# Fitting a nanobody to a Cytophagales nucleotidyltransferase domain

A surface that mixes hydrophobic side chains, positive charges and exposed backbone poses a chemical problem: a binder must cover the greasy parts while replacing the hydrogen bonds that polar groups lose when water leaves. This site, on a nucleotidyltransferase domain-containing protein from Cytophagales, has all three features.

Target sequence: METTYQPKALSPDQLQALSQEVKQALTELYGERLAQVVLYGSYARGDFRAESDIDYMVILNDTEVKSANEIRYMIDAVYDLSEKHTTLISVKPTSLKKYLQSDLFLYQDVRREGKVV

Starting nanobody: DVQLVESGGGLVQPGGSLRLSCAASGFISSINVMSWFRQAPGKEREFIGAILLSLDGAYYAVSEKGRFTISRDNSKNTLYLQMNSLRPEDTAVYYCAASSNLVPNEGPDNYNYWGQGTLVTVSS

The predicted pose of the binder on its target:
Amino acid sequence: METTYQPKALSPDQLQALSQEVKQALTELYGERLAQVVLYGSYARGDFRAESDIDYMVILNDTEVKSANEIRYMIDAVYDLSEKHTTLISVKPTSLKKYLQSDLFLYQDVRREGKVV
Amino acid sequence: DVQLVESGGGLVQPGGSLRLSCAASGFISSINVMSWFRQAPGKEREFIGAILLSLDGAYYAVSEKGRFTISRDNSKNTLYLQMNSLRPEDTAVYYCAASSNLVPNEGPDNYNYWGQGTLVTVSS
Repeated sequence: METTYQPKALSPDQLQALSQEVKQALTELYGERLAQVVLYGSYARGDFRAESDIDYMVILNDTEVKSANEIRYMIDAVYDLSEKHTTLISVKPTSLKKYLQSDLFLYQDVRREGKVV
Repeated sequence: DVQLVESGGGLVQPGGSLRLSCAASGFISSINVMSWFRQAPGKEREFIGAILLSLDGAYYAVSEKGRFTISRDNSKNTLYLQMNSLRPEDTAVYYCAASSNLVPNEGPDNYNYWGQGTLVTVSS
């Protein structure tokens, strides 16, 4: 018996639904620590492909954010949503200060191209 | 329910200076970010910079290599754009924008409120 996996890009309506579920799940998890969720990458630009991840920056009010710790904290919620929507969700936790001030290309791109969820 | 009104535009010679104002009124307690954009003829709106109105007062700007300065009046929700060393390519309609989002962003789609714009013409 042969199983075929065919990744498909999300439609605009599907992307909006996923983004709202991500925002809701992270709001429940983080409460007042959550400043904003920002969609970035190919889905924010519109040049995504079927295999493209859906990228979210998770901006926290904490003065310092340790990415590995925050990914461990949110990973079960992220995997549940990835499975539900049959897609790959990539998250990047960061502090508000780093979002505003970092000169790294990732942060420049998110500030330029990101869509607030 | 939030109104933004720009003023201070006009005709200026190259090398000159101009100060734009943006007054916010209405339900201004919902605003967290104010920003300046401009739109030259035939071009898309371009982000100039933004200020967070929170207690931290963080400021963020991306263009003009120090020719433009964004500031605000401490006593009110008025945003300023000081433009120095003006060039003909700075000719544009300048827009004030505001958002209830907690972070600034360079994309115009992330802003809820827009002013009518004020025209700046830099004659060659």

Numbering runs sequentially along each chain rather than following an antibody scheme, and CDR1 to CDR3 are the nanobody's variable loops. All structures and binding effects here are computed, and none has been tested experimentally. Each round mutates the template, the best design so far.

## Round 1: N105W and D109K

N105W and D109K, both in CDR3, make predicted binding far weaker. In the template, binder Asn105 hydrogen-bonds to target Tyr99 and the backbone of Arg111 and Gly114, while binder Asp109 forms a salt bridge with target Lys115. The variant has no reliable placement. Crowding by tryptophan or repulsion between lysines could be responsible.

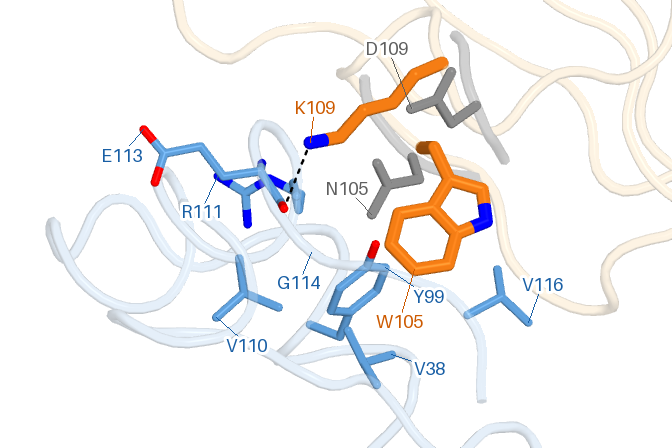
N105W and D109K near target Tyr99, Arg111 and Gly114, with old side chains gray, new ones orange and target residues blue. Each close-up shows one of several predicted models, with close polar atoms joined by dashes; the discussion ignores those that don't recur across predictions.

## Round 2: L52D

With L52D in CDR2, predicted binding is much weaker. Binder Leu52 rests against Leu100 on a target helix, and the aspartate variant yields no trustworthy complex. Burying a charge against leucine probably costs hydration and returns nothing.

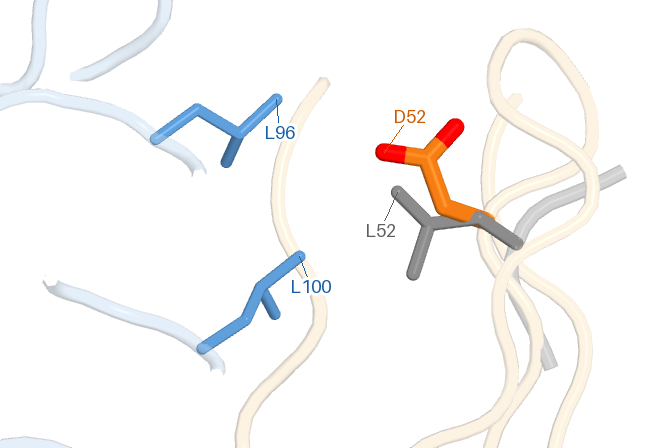
L52D beside target Leu96 and Leu100.

## Round 3: V33A

V33A in CDR1 sharply weakens predicted binding. Binder Val33 has no consistent target contact, so contacts do not explain why the docking becomes uncertain. It may support the binding loops from within.

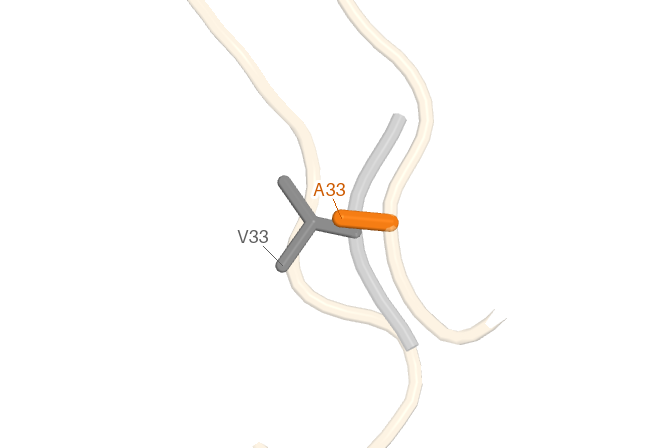
V33A, with no target residue close enough to draw.

## Round 4: V103S and E106W

Predicted binding is far weaker after V103S and E106W in CDR3. Binder Val103 nestles among target Gln36, Ile59, Leu96 and Tyr99. Binder Glu106 lies against target Arg111 and Arg112, sharing a backbone hydrogen bond with the former. No dependable pose remains, perhaps because serine gives up hydrophobic packing or tryptophan fits poorly.

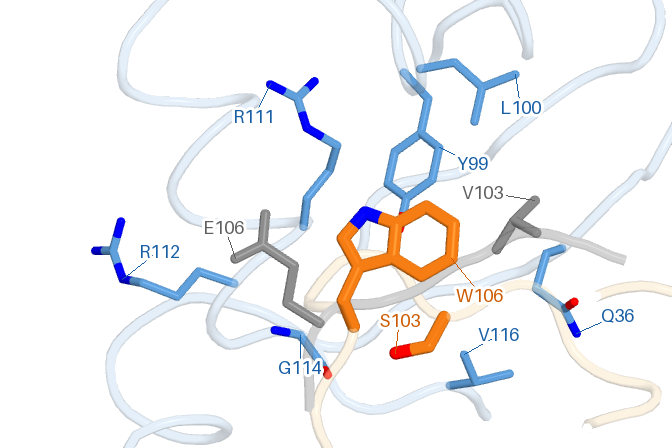
V103S and E106W, overlaid on the template's pose near target Gln36, Tyr99 and Arg111.

## Round 5: L102Y and N110D

The CDR3 pair L102Y and N110D leaves predicted binding much weaker. Binder Leu102 touches target Ala35 and makes a backbone hydrogen bond to Gln36, while binder Asn110 bonds to the backbone of target Gly114 and Val116. The variant's position is unresolved. Tyrosine may be too bulky, and aspartate lacks asparagine's side-chain hydrogen-bond donor.

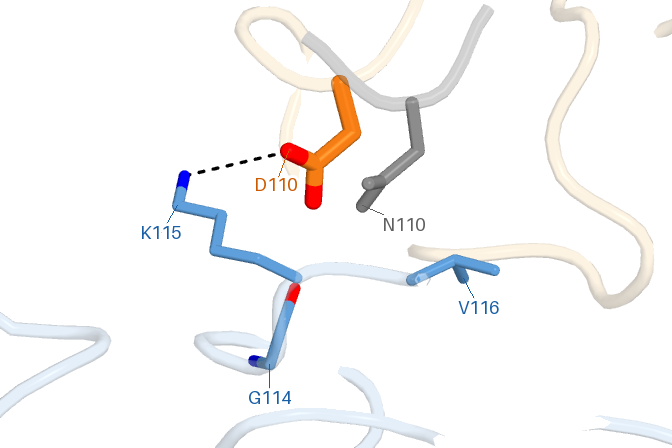
N110D beside target Gly114, Lys115 and Val116.

## Round 6: N105D and N110D

Together, N105D and N110D greatly weaken predicted binding. Both binder asparagines hydrogen-bond to target backbone, and the variant finds no convincing pose. Aspartate has nearly the same shape, which suggests that the trouble is added charge or lost donors.

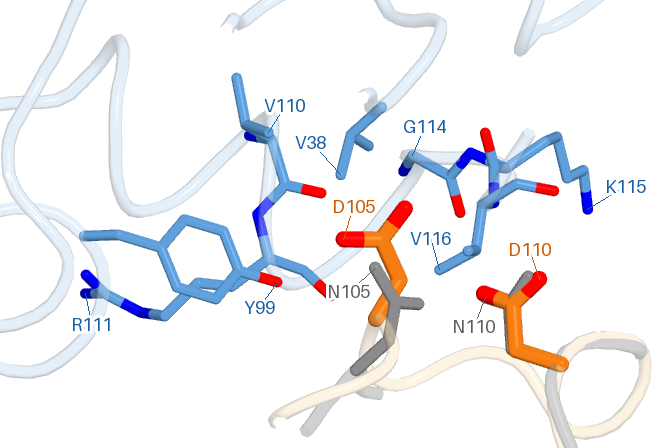
N105D and N110D, overlaid on the template's pose near target Tyr99, Gly114 and Val116.

## Round 7: N105V

N105V makes predicted binding stronger and enters the template. Binder position 105 trades its hydrogen bonds for packing against target Gly114 and Val116. Elsewhere, binder Val62 gains contact with target Gln108, while binder Leu52 and Asn110 lose packing against target Leu100 and Val116, respectively.

A compact nonpolar residue may suit this spot because it is cheaper to remove from water. Interface hydrogen bonds do not always repay that cost.

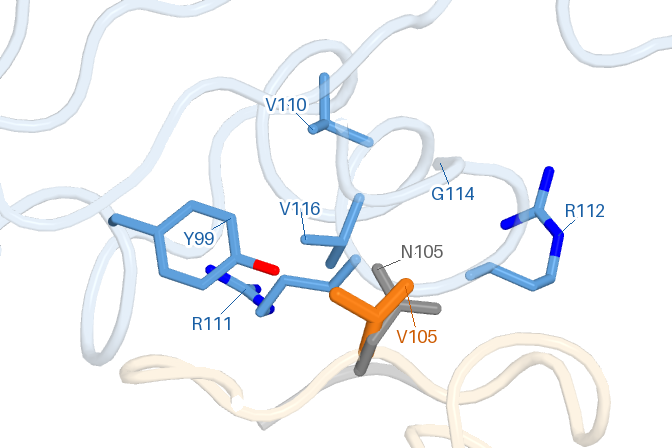
N105V among target Tyr99, Gly114 and Val116.

## Round 8: P104L and N110T

P104L and N110T in CDR3 give far weaker predicted binding. Binder Pro104 touches target Leu100 and makes a backbone hydrogen bond to Tyr99, while binder Asn110 holds the target loop. The variant cannot be placed reliably. Losing proline may loosen CDR3, or threonine may fail to reach asparagine's partners.

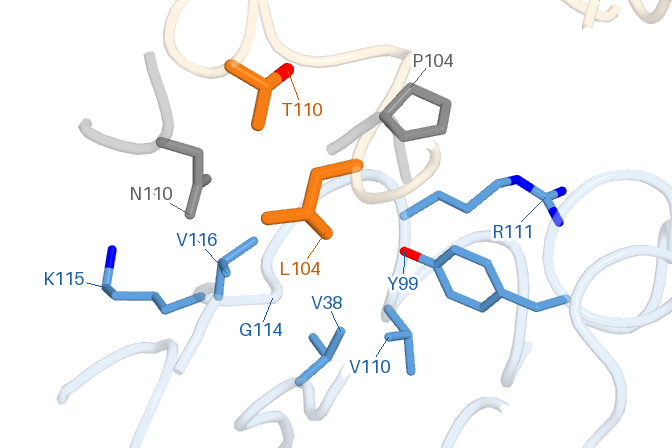
P104L and N110T near target Tyr99, Gly114 and Val116.

## Round 9: E106Y and N110S

Predicted binding becomes much weaker with E106Y and N110S. Binder Tyr106 keeps glutamate's contacts with target Arg111 and Arg112. Binder Ser110 bonds to and touches target Val116 but misses Gly114.

Binder Leu52 regains target Leu100, but binder Val62 and Val105 lose target Gln108 and Gly114, respectively, and the salt bridge to target Lys115 breaks. A looser hold on the target loop is a plausible cause, though either mutation could produce it.

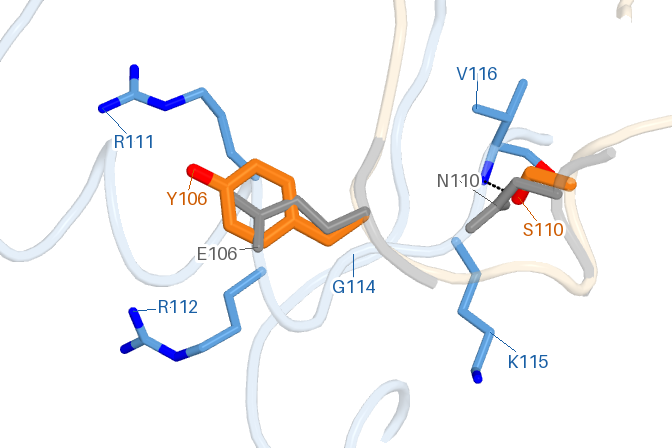
E106Y and N110S with target Arg111, Arg112, Gly114 and Val116.

## Round 10: G107L

G107L in CDR3 weakens predicted binding severely. Binder Gly107 only grazes target Arg112, yet leucine leaves no credible complex. Glycine may permit a backbone turn, or a close approach, that leucine cannot.

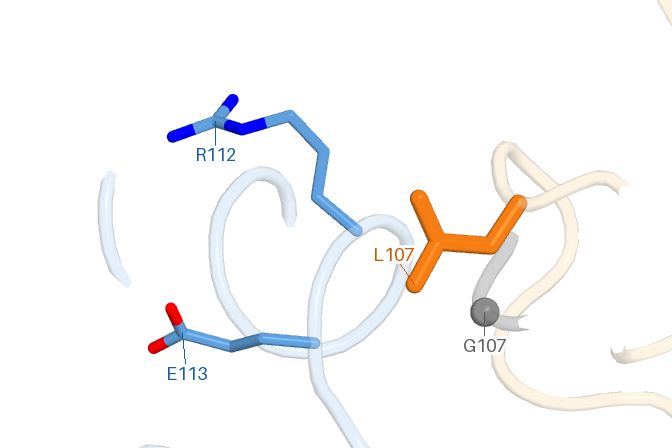
G107L beside target Arg112 and Glu113.

## Round 11: L102S

With L102S, predicted binding is stronger, and the mutation is carried forward. Binder Ser102 keeps leucine's contacts with target Ala35 and Gln36 and adds a hydrogen bond to the Ala35 backbone. A small hydroxyl seems well matched to this strand, even though binder Val103 loses packing against target Leu96, as does binder Val105 against target Val116.

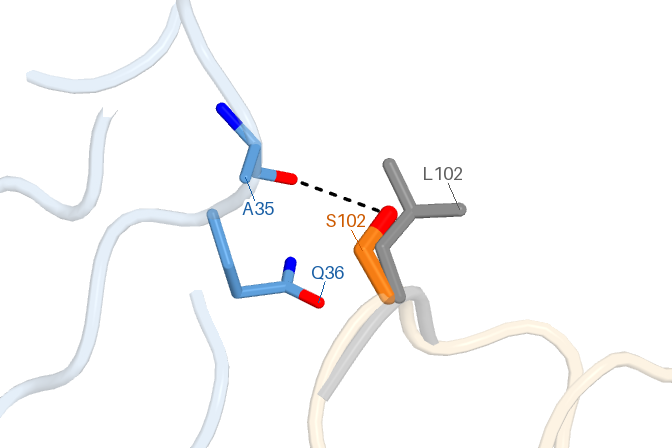
L102S beside target Ala35 and Gln36.

## Round 12: L55K

L55K in CDR2 leaves predicted binding essentially unchanged, so the template stands. Binder Leu55 merely brushes target Leu96 and Leu100, and lysine brushes only Leu96. There is apparently little to gain or lose in so light a contact.

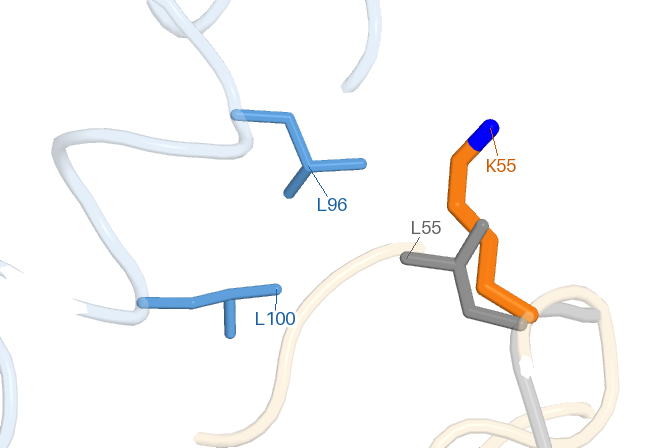
L55K near target Leu96 and Leu100.

## Round 13: P104A and E106A

After P104A and E106A, predicted binding is far weaker. The alanines remove the binder's proline ring from target Leu100 and its glutamate from target Arg111 and Arg112, and the pose becomes uncertain. Alanine can still make backbone hydrogen bonds, so lost packing, rigidity or charge attraction seems the likelier cause.

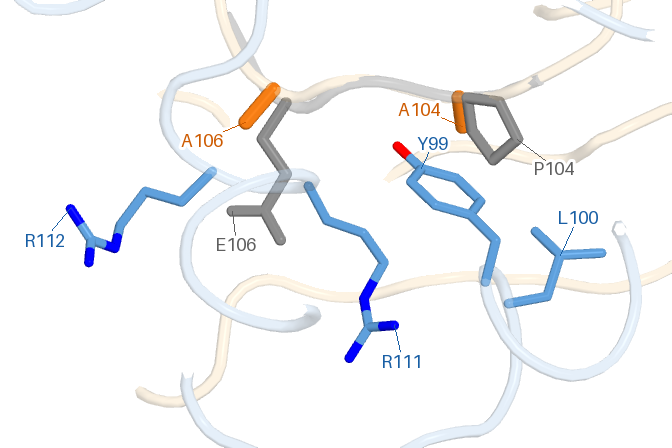
P104A and E106A with target Tyr99, Leu100, Arg111 and Arg112.

## Round 14: L52I and A58T

L52I and A58T in CDR2 strengthen predicted binding, and both join the template. Binder Leu52 by now only skims target Leu100, whereas Ile52 packs against it. Neither alanine nor threonine at binder position 58 contacts the target consistently. Isoleucine's different branching may improve the fit, but the pair does not isolate its effect.

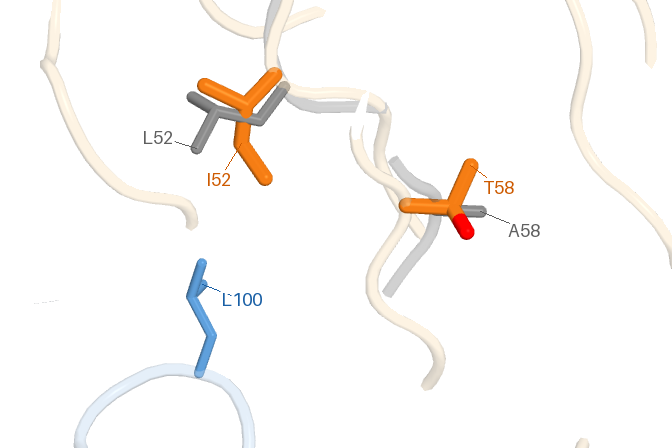
L52I and A58T near target Leu100.

## Round 15: G57L and G107L

Combining G57L in CDR2 with G107L makes predicted binding much weaker. Binder Gly57 has no lasting target contact, binder Gly107 just reaches target Arg112, and the variant docks unreliably. G107L was damaging alone in round 10, so this result says little about G57L.

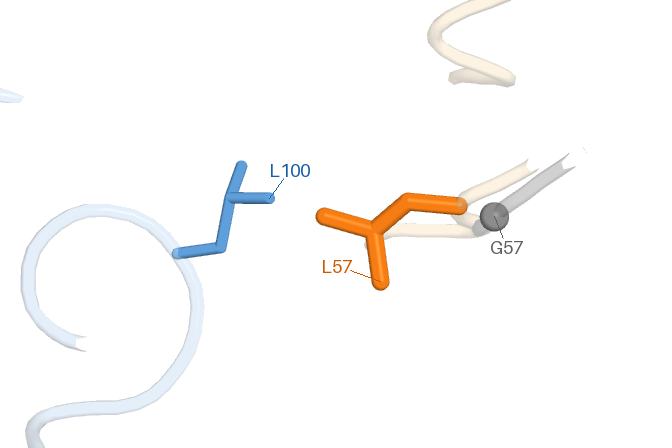
G57L, overlaid on the template's pose near target Leu100.

## Round 16: N110L

Predicted binding is far weaker with N110L. Leucine is close to binder Asn110 in size but cannot reproduce its hydrogen bonds to the backbone of target Gly114 and Val116, and no dependable pose emerges. This single mutation points to the amide's importance, consistent with the paired changes to aspartate, threonine and serine.

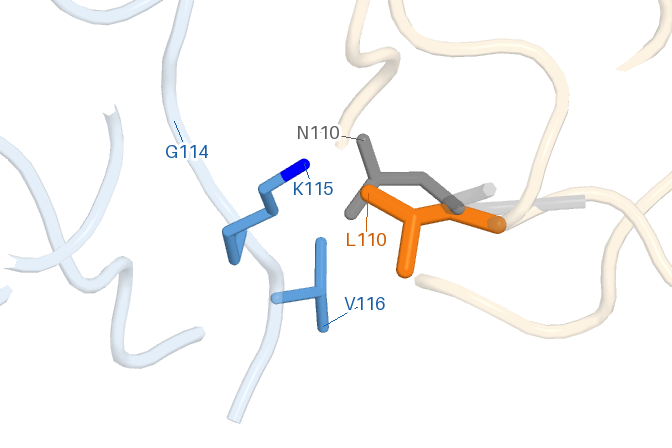
N110L beside target Gly114, Lys115 and Val116.

## Round 17: Y59P

Y59P in CDR2 greatly weakens predicted binding. In the current template, binder Tyr59 lies against target Arg111 and hydrogen-bonds to it, while proline makes no steady contact. Binder Tyr60 takes over those interactions and touches target Leu100, but binder Ser102 loses its packing on target Ala35 and its bond to Gln36. Proline may distort the backbone and shift the whole interface.

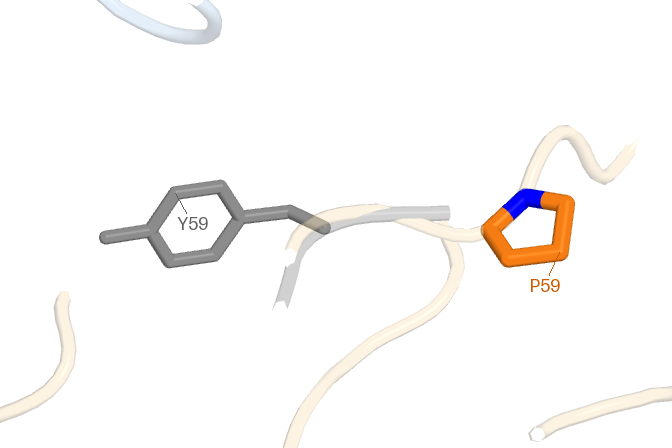
Y59P, with the template overlaid on the new pose and no target residue close enough to draw.

## Round 18: L55K and G57L

L55K and G57L together yield stronger predicted binding, and both are kept. Binder Leu55 packs against target Leu96 in this template, and lysine preserves that contact, presumably through its hydrocarbon stem. Binder Leu57 reaches target Leu100, which glycine did not. Binder Tyr59 also gains that leucine, and binder Val62 picks up target Gln108.

Since L55K was neutral earlier, fuller coverage by Leu57 is an attractive explanation, but neither mutation is tested alone on this template.

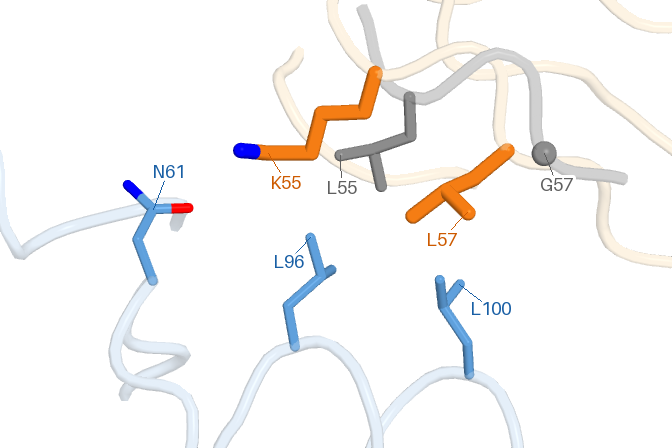
L55K and G57L with target Asn61, Leu96 and Leu100.

## The resulting design

The best design comes from round 18 and carries L52I, L55K, G57L, A58T, L102S and N105V. Its predicted binding is far stronger than the starting nanobody's, and its interface is modeled with confidence.

Final sequence: DVQLVESGGGLVQPGGSLRLSCAASGFISSINVMSWFRQAPGKEREFIGAIILSKDLTYYAVSEKGRFTISRDNSKNTLYLQMNSLRPEDTAVYYCAASSNSVPVEGPDNYNYWGQGTLVTVSS

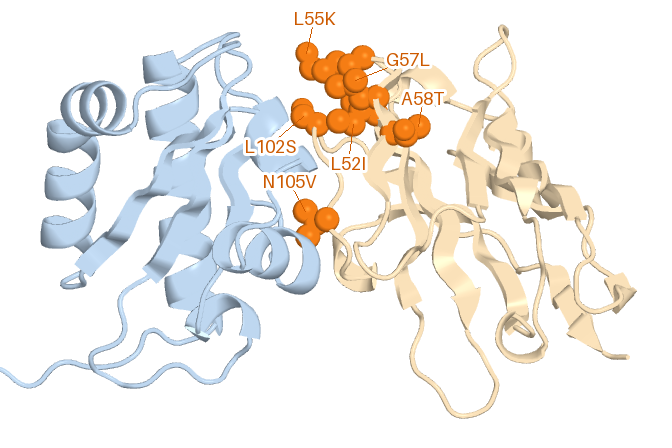
The final complex, with the target pale blue, the binder pale orange and side chains that differ from the start as orange spheres.

## What this target wants

The predictions favor hydrophobic cover for target Leu96 and Leu100, supplied by binder Ile52, Leu57, Val103 and Pro104. Nearby, binder position 55 accepts leucine or lysine. Binder Tyr59 and Glu106 engage target Arg111, and the binder's framework Val62 meets target Gln108.

Along the target's strand and loop, they favor small, closely matched groups: binder Ser102 bonding to target Ala35, nonpolar binder Val105 against target Gly114, and the amide of binder Asn110 bonding to target Gly114 and Val116. Binder Asp109 supplies a negative charge for target Lys115.

In the binder, the predictions argue against aspartate at 52, proline at 59, trimming Val33 to alanine, enlarging Gly107 to leucine and replacing Asn110. Changes at 103, 104, 106 and 109, tyrosine at 102, and tryptophan or aspartate at 105 also fare poorly, but only paired mutations test them, so those warnings are less certain.